Editing a minibinder against a DUF1840 protein

An arginine sits on a loop just past the end of a short strand in a DUF1840 domain-containing protein from Thiotrichaceae. With its long stem and positively charged tip, it is the landmark of a site that mixes small and hydrophobic strand residues with charges of both signs. Here a 79-residue minibinder is edited against that site. Every structure, and every gain, loss or tie, is a computed estimate rather than a measurement.

The target sequence is: MMIRFESKTGSTVTMFEKDAEAMLRMMDQSGVIPSAIRGEDIGSALTSLQSHLGTESAAVTEDGSNGEEDDAVDLPTRAYPLIQLLESAAANNESVMWDYNHSPL

The starting binder is: SLEGMSFIKYMIAAPRVVAQAKEWSESGQKGEAEYMVGVFIEFVVDDPNLSPKVKKIILDELFKQFRKEGLDFLVKKFQ

Computed backbone of the complex, before any changes:
Amino acid sequence: MMIRFESKTGSTVTMFEKDAEAMLRMMDQSGVIPSAIRGEDIGSALTSLQSHLGTESAAVTEDGSNGEEDDAVDLPTRAYPLIQLLESAAANNESVMWDYNHSPL
Amino acid sequence: SLEGMSFIKYMIAAPRVVAQAKEWSESGQKGEAEYMVGVFIEFVVDDPNLSPKVKKIILDELFKQFRKEGLDFLVKKFQ
């Protein structure tokens, strides 16, 4: 299913549960859904996330994208919208929360 | 409406927030429960799409569920 991250300012990012769980693990979060992070704690979570993404990116040769299909979109690229949301939230000292994305439909 | 969508979002999330707070409380992690619940309440209180009346409805339901699940320490902390 889909996971929605939301900042207090109303920015949102939605991703598949497997990607969200991977991001949360790389942020050194418990991986619990639902949960939250306060703005003052986001900086260390971002550092951890980007460090883990850098390690995984280094395991893949950087001499070019293969241009493969949806499963070929690399994890750092899929992480970028969440990184942007977290950077903005950290800059504004805004909390972020996440939960399953249950549309009323 | 934006108010209706926000209301539904919080009413759907509330029982999951309560269940997670209960898990943390039972594992001796009341601080983690207070941390998460504090953020959830902050989102409700500061939501620009919600009237004060609707905010009260959401928070009253949340606290009702906390009492039902034996989480009175959260009601005392945040009421």

That arginine is the target's R38. From the binder's second helix, Y35 and V39 rest against it, F43 lies across the target's strands, and E42 and D46 pair with target K8. From the first helix, K9 and R16 form salt bridges with target E6 and D99, respectively. Each variant is built from the best design so far, the incumbent, and compared with it.

What is the net effect of K64A on binding? Essentially none is predicted. This position on the binder's third helix makes no lasting contact with the target as lysine or alanine, and the starting design stays.

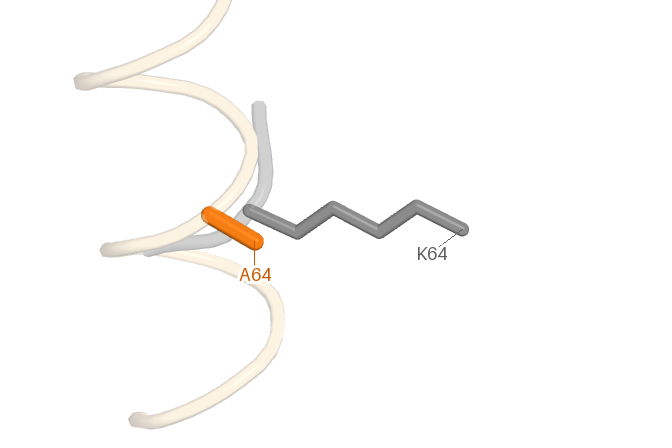
K64A has no target residue near enough to draw; close-ups show the old side chain in gray, the new one in orange and target residues in blue. Only one of the repeated predictions is pictured each time, with dashes for its possible hydrogen bonds; a bond that most other predictions lack is treated as absent in the text.

Does F43Y undermine what the incumbent does well? Yes, the prediction is far worse. The binder's F43 nestles against target E6, S7, K8, S95, V96 and M97, whereas the tyrosine variant cannot be placed reliably on the target. Tyrosine adds only a hydroxyl, which suggests that the tip of the ring has no room or no partner for a polar group.

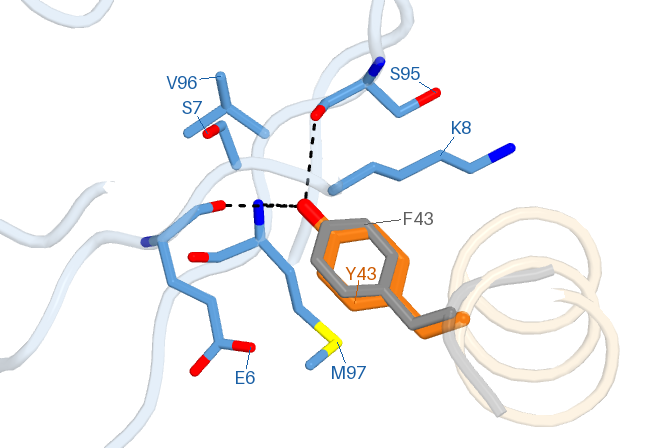
F43Y is shown with target E6, S7, K8, S95, V96 and M97.

Is Y10F an upgrade or a downgrade? Neither: it is a predicted sideways move and is not kept. With or without its hydroxyl, this first-helix ring only grazes target M97.

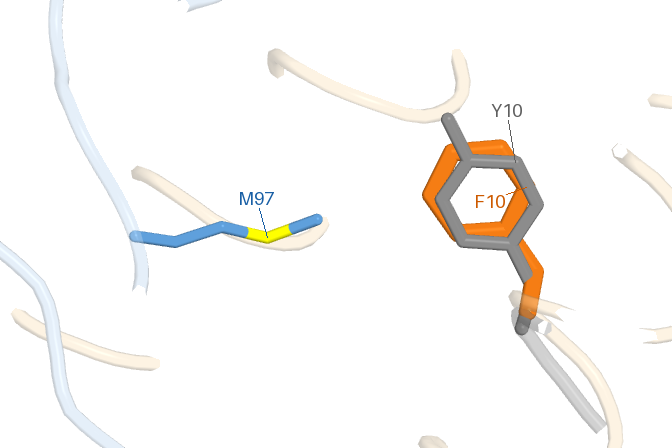
Y10F is shown beside target M97.

What does E42K do to binding overall? It brings a large predicted loss. The binder's E42 lies against target K8, forms a salt bridge with it and hydrogen bonds to target S95. With lysine, no convincing bound arrangement emerges, plausibly because attraction to K8 turns into repulsion.

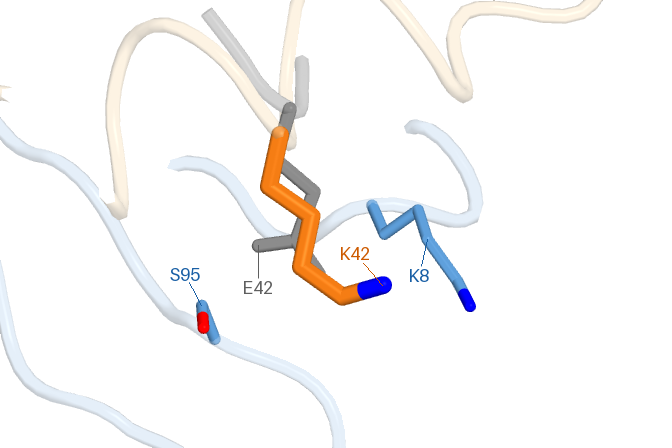
E42K is shown with target K8 and S95.

Do I12F, Q20F and D46L together undercut the incumbent? Yes, predicted binding falls. The new first-helix rings touch the same target residues as their predecessors, H102 from position 12 and V32 from position 20. Leucine at 46 still meets target K8 but cannot form the salt bridge, and binder R16 stops resting on H102. The lost charge pair is a reasonable suspect, though no edit is tested alone.

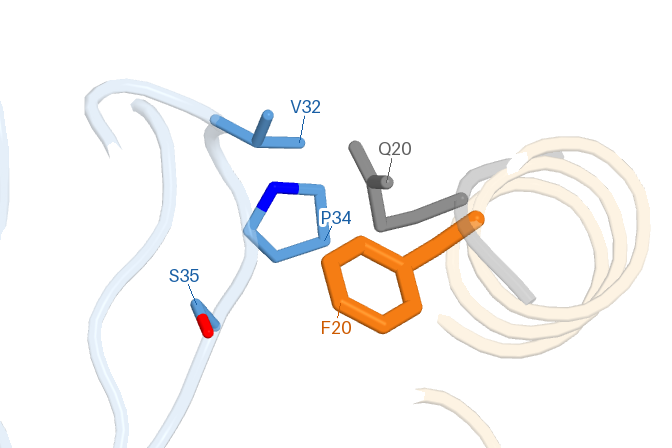
Q20F is shown with target V32, P34 and S35.

Is V39I a step up or a step down? A predicted step up, and it becomes the incumbent. Valine on the second helix touches target A36, R38 and S95, while isoleucine trades S95 for I37. Its extra carbon may fit this strand more closely, enough to offset binder E42 losing its packing with target K8 and its hydrogen bond to S95.

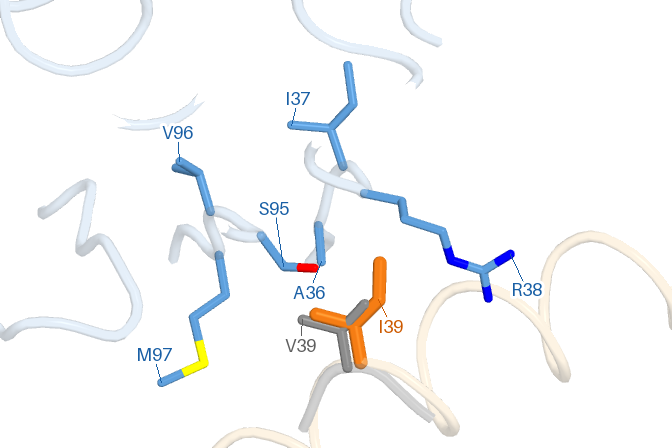
V39I is shown with target A36, I37, R38, S95, V96 and M97.

What is the net result of N49D? Predicted binding is about the same, so the edit is left behind. This binder loop residue has no stable contact with the target in either form, leaving the new charge without a partner there.

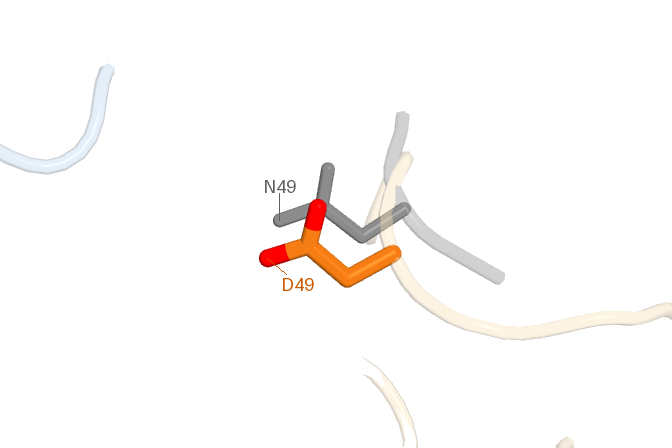
N49D is shown with no target residue close enough to draw.

Does Y35E erode the incumbent's hold on the target? Yes, predicted binding drops sharply. The binder's tyrosine lies against target I37 and R38 and hydrogen bonds to D41 and the backbone of R38. Glutamate gains a salt bridge with R38, but gives up I37 and those hydrogen bonds, and brings negative charge close to D41. The new charge pair apparently cannot repay those costs.

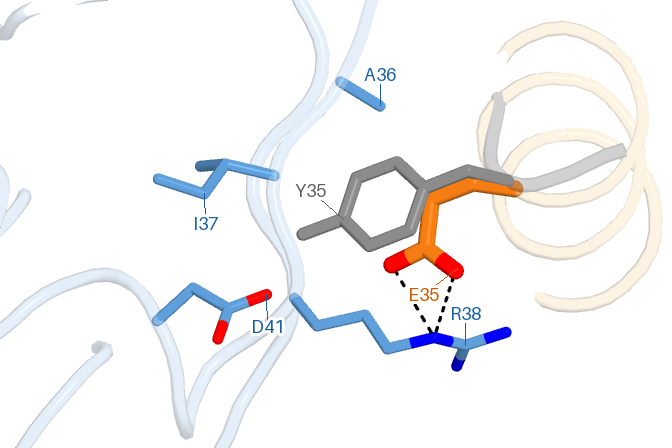
Y35E is shown with target A36, I37, R38 and D41.

Is the variant with Y10F, R16K and Q20E an upgrade or a downgrade? A steep downgrade in the prediction. Along the first helix, F10 still brushes target M97 and E20 keeps the contacts with target V32 and P34. K16 holds on to target P34 and the D99 salt bridge but loses arginine's hydrogen bond to H102, while binder E42 regains its bond to target S95. Y10F was neutral earlier, which points toward the other edits, although these modest contact changes hardly explain so large a drop.

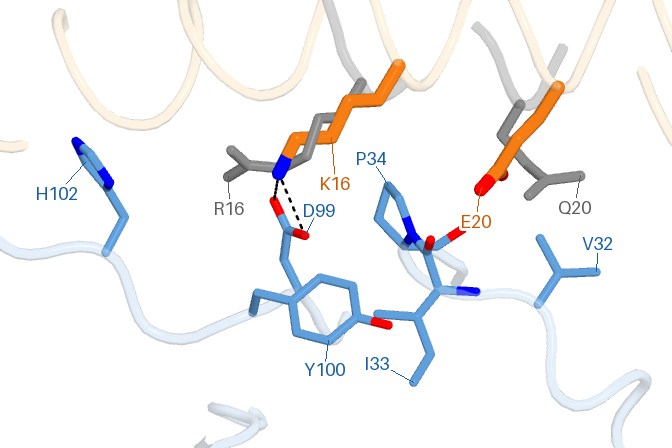
R16K and Q20E are shown with target V32, P34, D99 and H102 among their neighbors.

Where do A13T, R16Y and I39E leave binding on balance? At a heavy predicted loss, with no dependable placement of the binder. Its A13 only skimmed target D99, but R16 formed a salt bridge with that residue, and I39 sat against target A36, I37 and R38. Removing the charge pair or putting a charge into a hydrophobic contact could each be responsible.

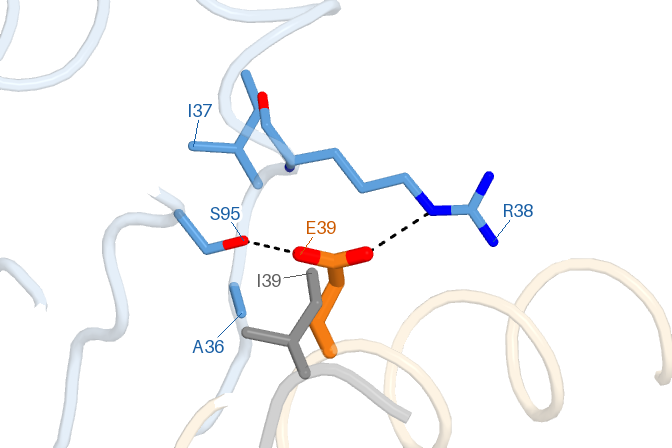
I39E is shown with target A36, I37, R38 and S95.

Do R16M, Q20V and I39Y undermine the incumbent? Yes, the computed result is far worse, and the way this variant would dock is uncertain. Methionine cannot reproduce arginine's polar links to target D99 and H102, valine has less reach toward target V32 and P34, and tyrosine may crowd the target strand around A36. Their effects cannot be separated here.

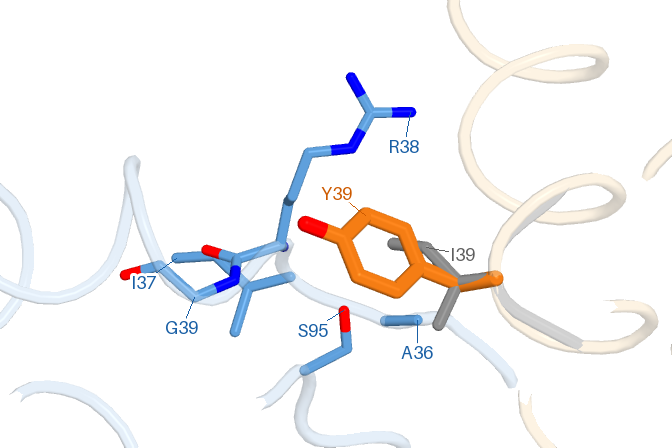
I39Y, with the variant laid onto the earlier design's pose, is shown with target A36, I37, R38, G39 and S95.

Does K9F move the design up or down? Far down, by prediction. The binder's lysine lies against target E6 and pairs with its charge, whereas phenylalanine settles against target R4 and M97. The salt bridge seems to be worth much more than the ring's new packing.

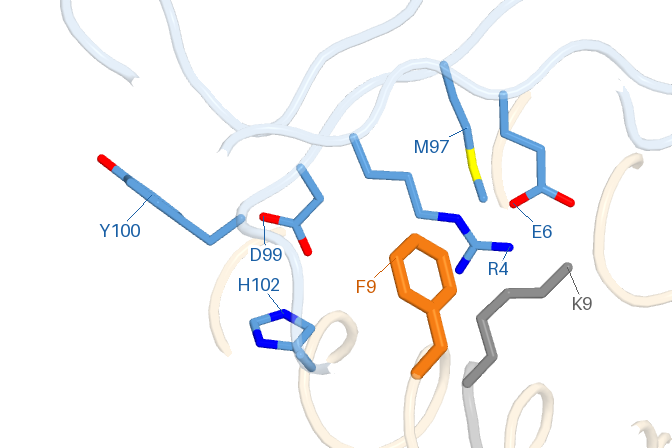
K9F is shown with target R4, E6, M97, D99, Y100 and H102.

What is the net effect of M36F? A predicted gain in binding, and it joins V39I in the incumbent. Methionine at this second-helix position touches only target S35, while phenylalanine also reaches P34, A36 and M97. Elsewhere, binder R16 gains packing against target D99, and binder I39 against target S95 and M97. A broad, rigid ring probably covers this largely nonpolar patch better than a flexible chain does.

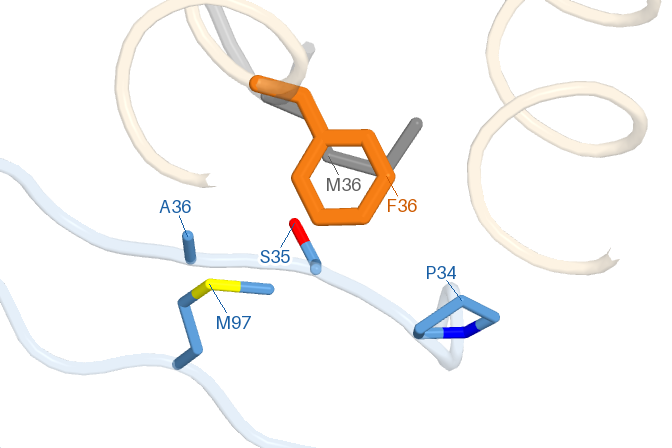
M36F is shown with target P34, S35, A36 and M97.

Do A13R, R16I and Y35E weaken what the incumbent has? Yes, predicted binding falls a long way. Where alanine had no steady contact, binder R13 pairs with target E6 but sits near the like charge of target R4. I16 keeps only a packing contact with target H102, losing the D99 salt bridge, and binder Q20 lets go of target V32. E35 again pairs with target R38 while approaching the negative D41. That edit was very costly alone, so it likely contributes here.

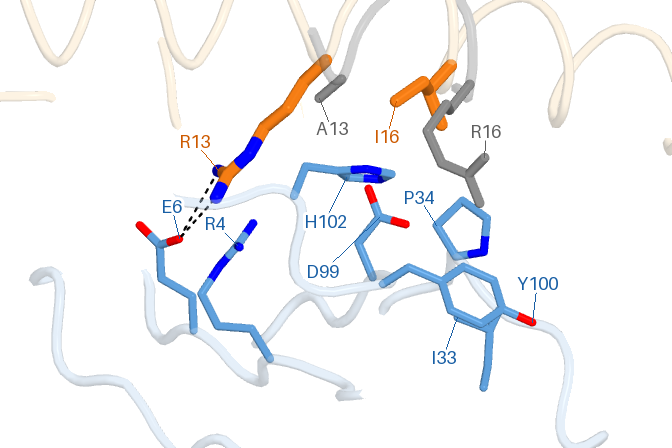
R16I and A13R are shown with target residues including R4, E6, P34, D99 and H102.

Is the combination of R16H, Y35F and E42W an upgrade or a downgrade? A large predicted downgrade, with no trustworthy bound structure. Histidine is shorter than arginine and usually neutral, a poor substitute opposite target D99. Phenylalanine lacks the hydroxyl for hydrogen bonding to target D41 and the R38 backbone, and tryptophan cannot keep the salt bridge that the incumbent's E42 makes with target R38. Any of these losses could matter.

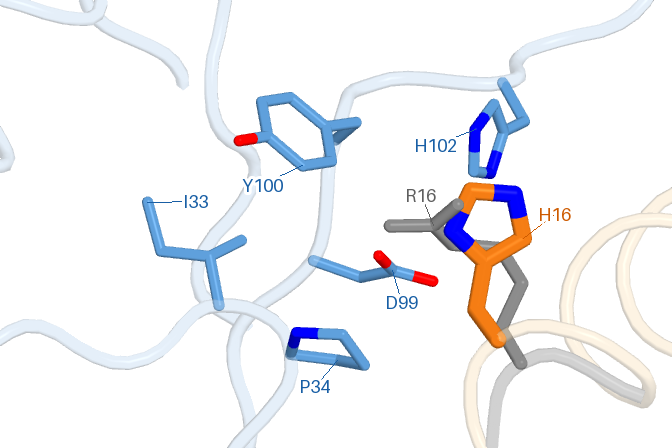
R16H is shown with target I33, P34, D99, Y100 and H102.

What do E32K, G38D and I39V add up to? A net gain in predicted binding, and all three are carried forward. On the binder's second helix, position 32 has no lasting target contact before or after. Glycine at 38 had none either, but aspartate forms a salt bridge with target R38. Back as valine, position 39 keeps target A36, S95 and M97 while releasing I37 and R38. The new salt bridge is an appealing explanation, but no variant isolates it.

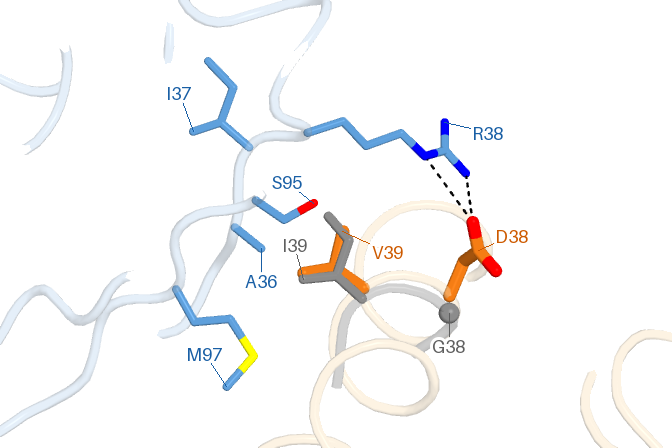
I39V and G38D are shown with target A36, I37, R38, S95 and M97.

This last variant is the best overall. It differs from the start by E32K, M36F and G38D, is predicted to bind far better, and has a confidently modelled interface. Its sequence is: SLEGMSFIKYMIAAPRVVAQAKEWSESGQKGKAEYFVDVFIEFVVDDPNLSPKVKKIILDELFKQFRKEGLDFLVKKFQ

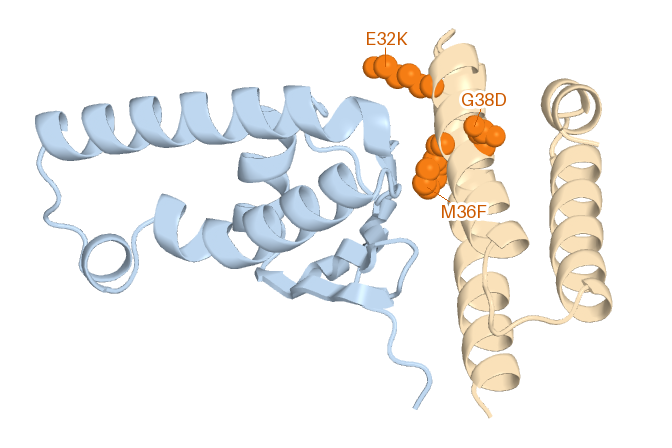
The final complex is shown with the target in pale blue, the binder in pale orange and the side chains that differ from the start as orange spheres.

The predictions favor a second helix that presents aromatic and compact hydrophobic side chains. Binder position 43 suits phenylalanine against the target's strands, 36 suits phenylalanine over target P34, S35 and A36, and 35 suits a tyrosine that both packs and hydrogen bonds near target R38 and D41. Position 39 takes a branched hydrophobic residue: isoleucine wins the direct comparison, though valine serves in the best design.

Around that core, they favor matched charges: binder K9 opposite target E6, binder R16 opposite target D99, binder E42 and D46 at target K8, and probably binder D38 at target R38. Every variant replacing R16 fares much worse, though always alongside other edits. The predictions argue against a hydroxyl on the ring at 43, a positive charge at 42, glutamate at 35 and trading the salt bridge at 9 for a ring, and, less directly, against a charged or bulky side chain at 39.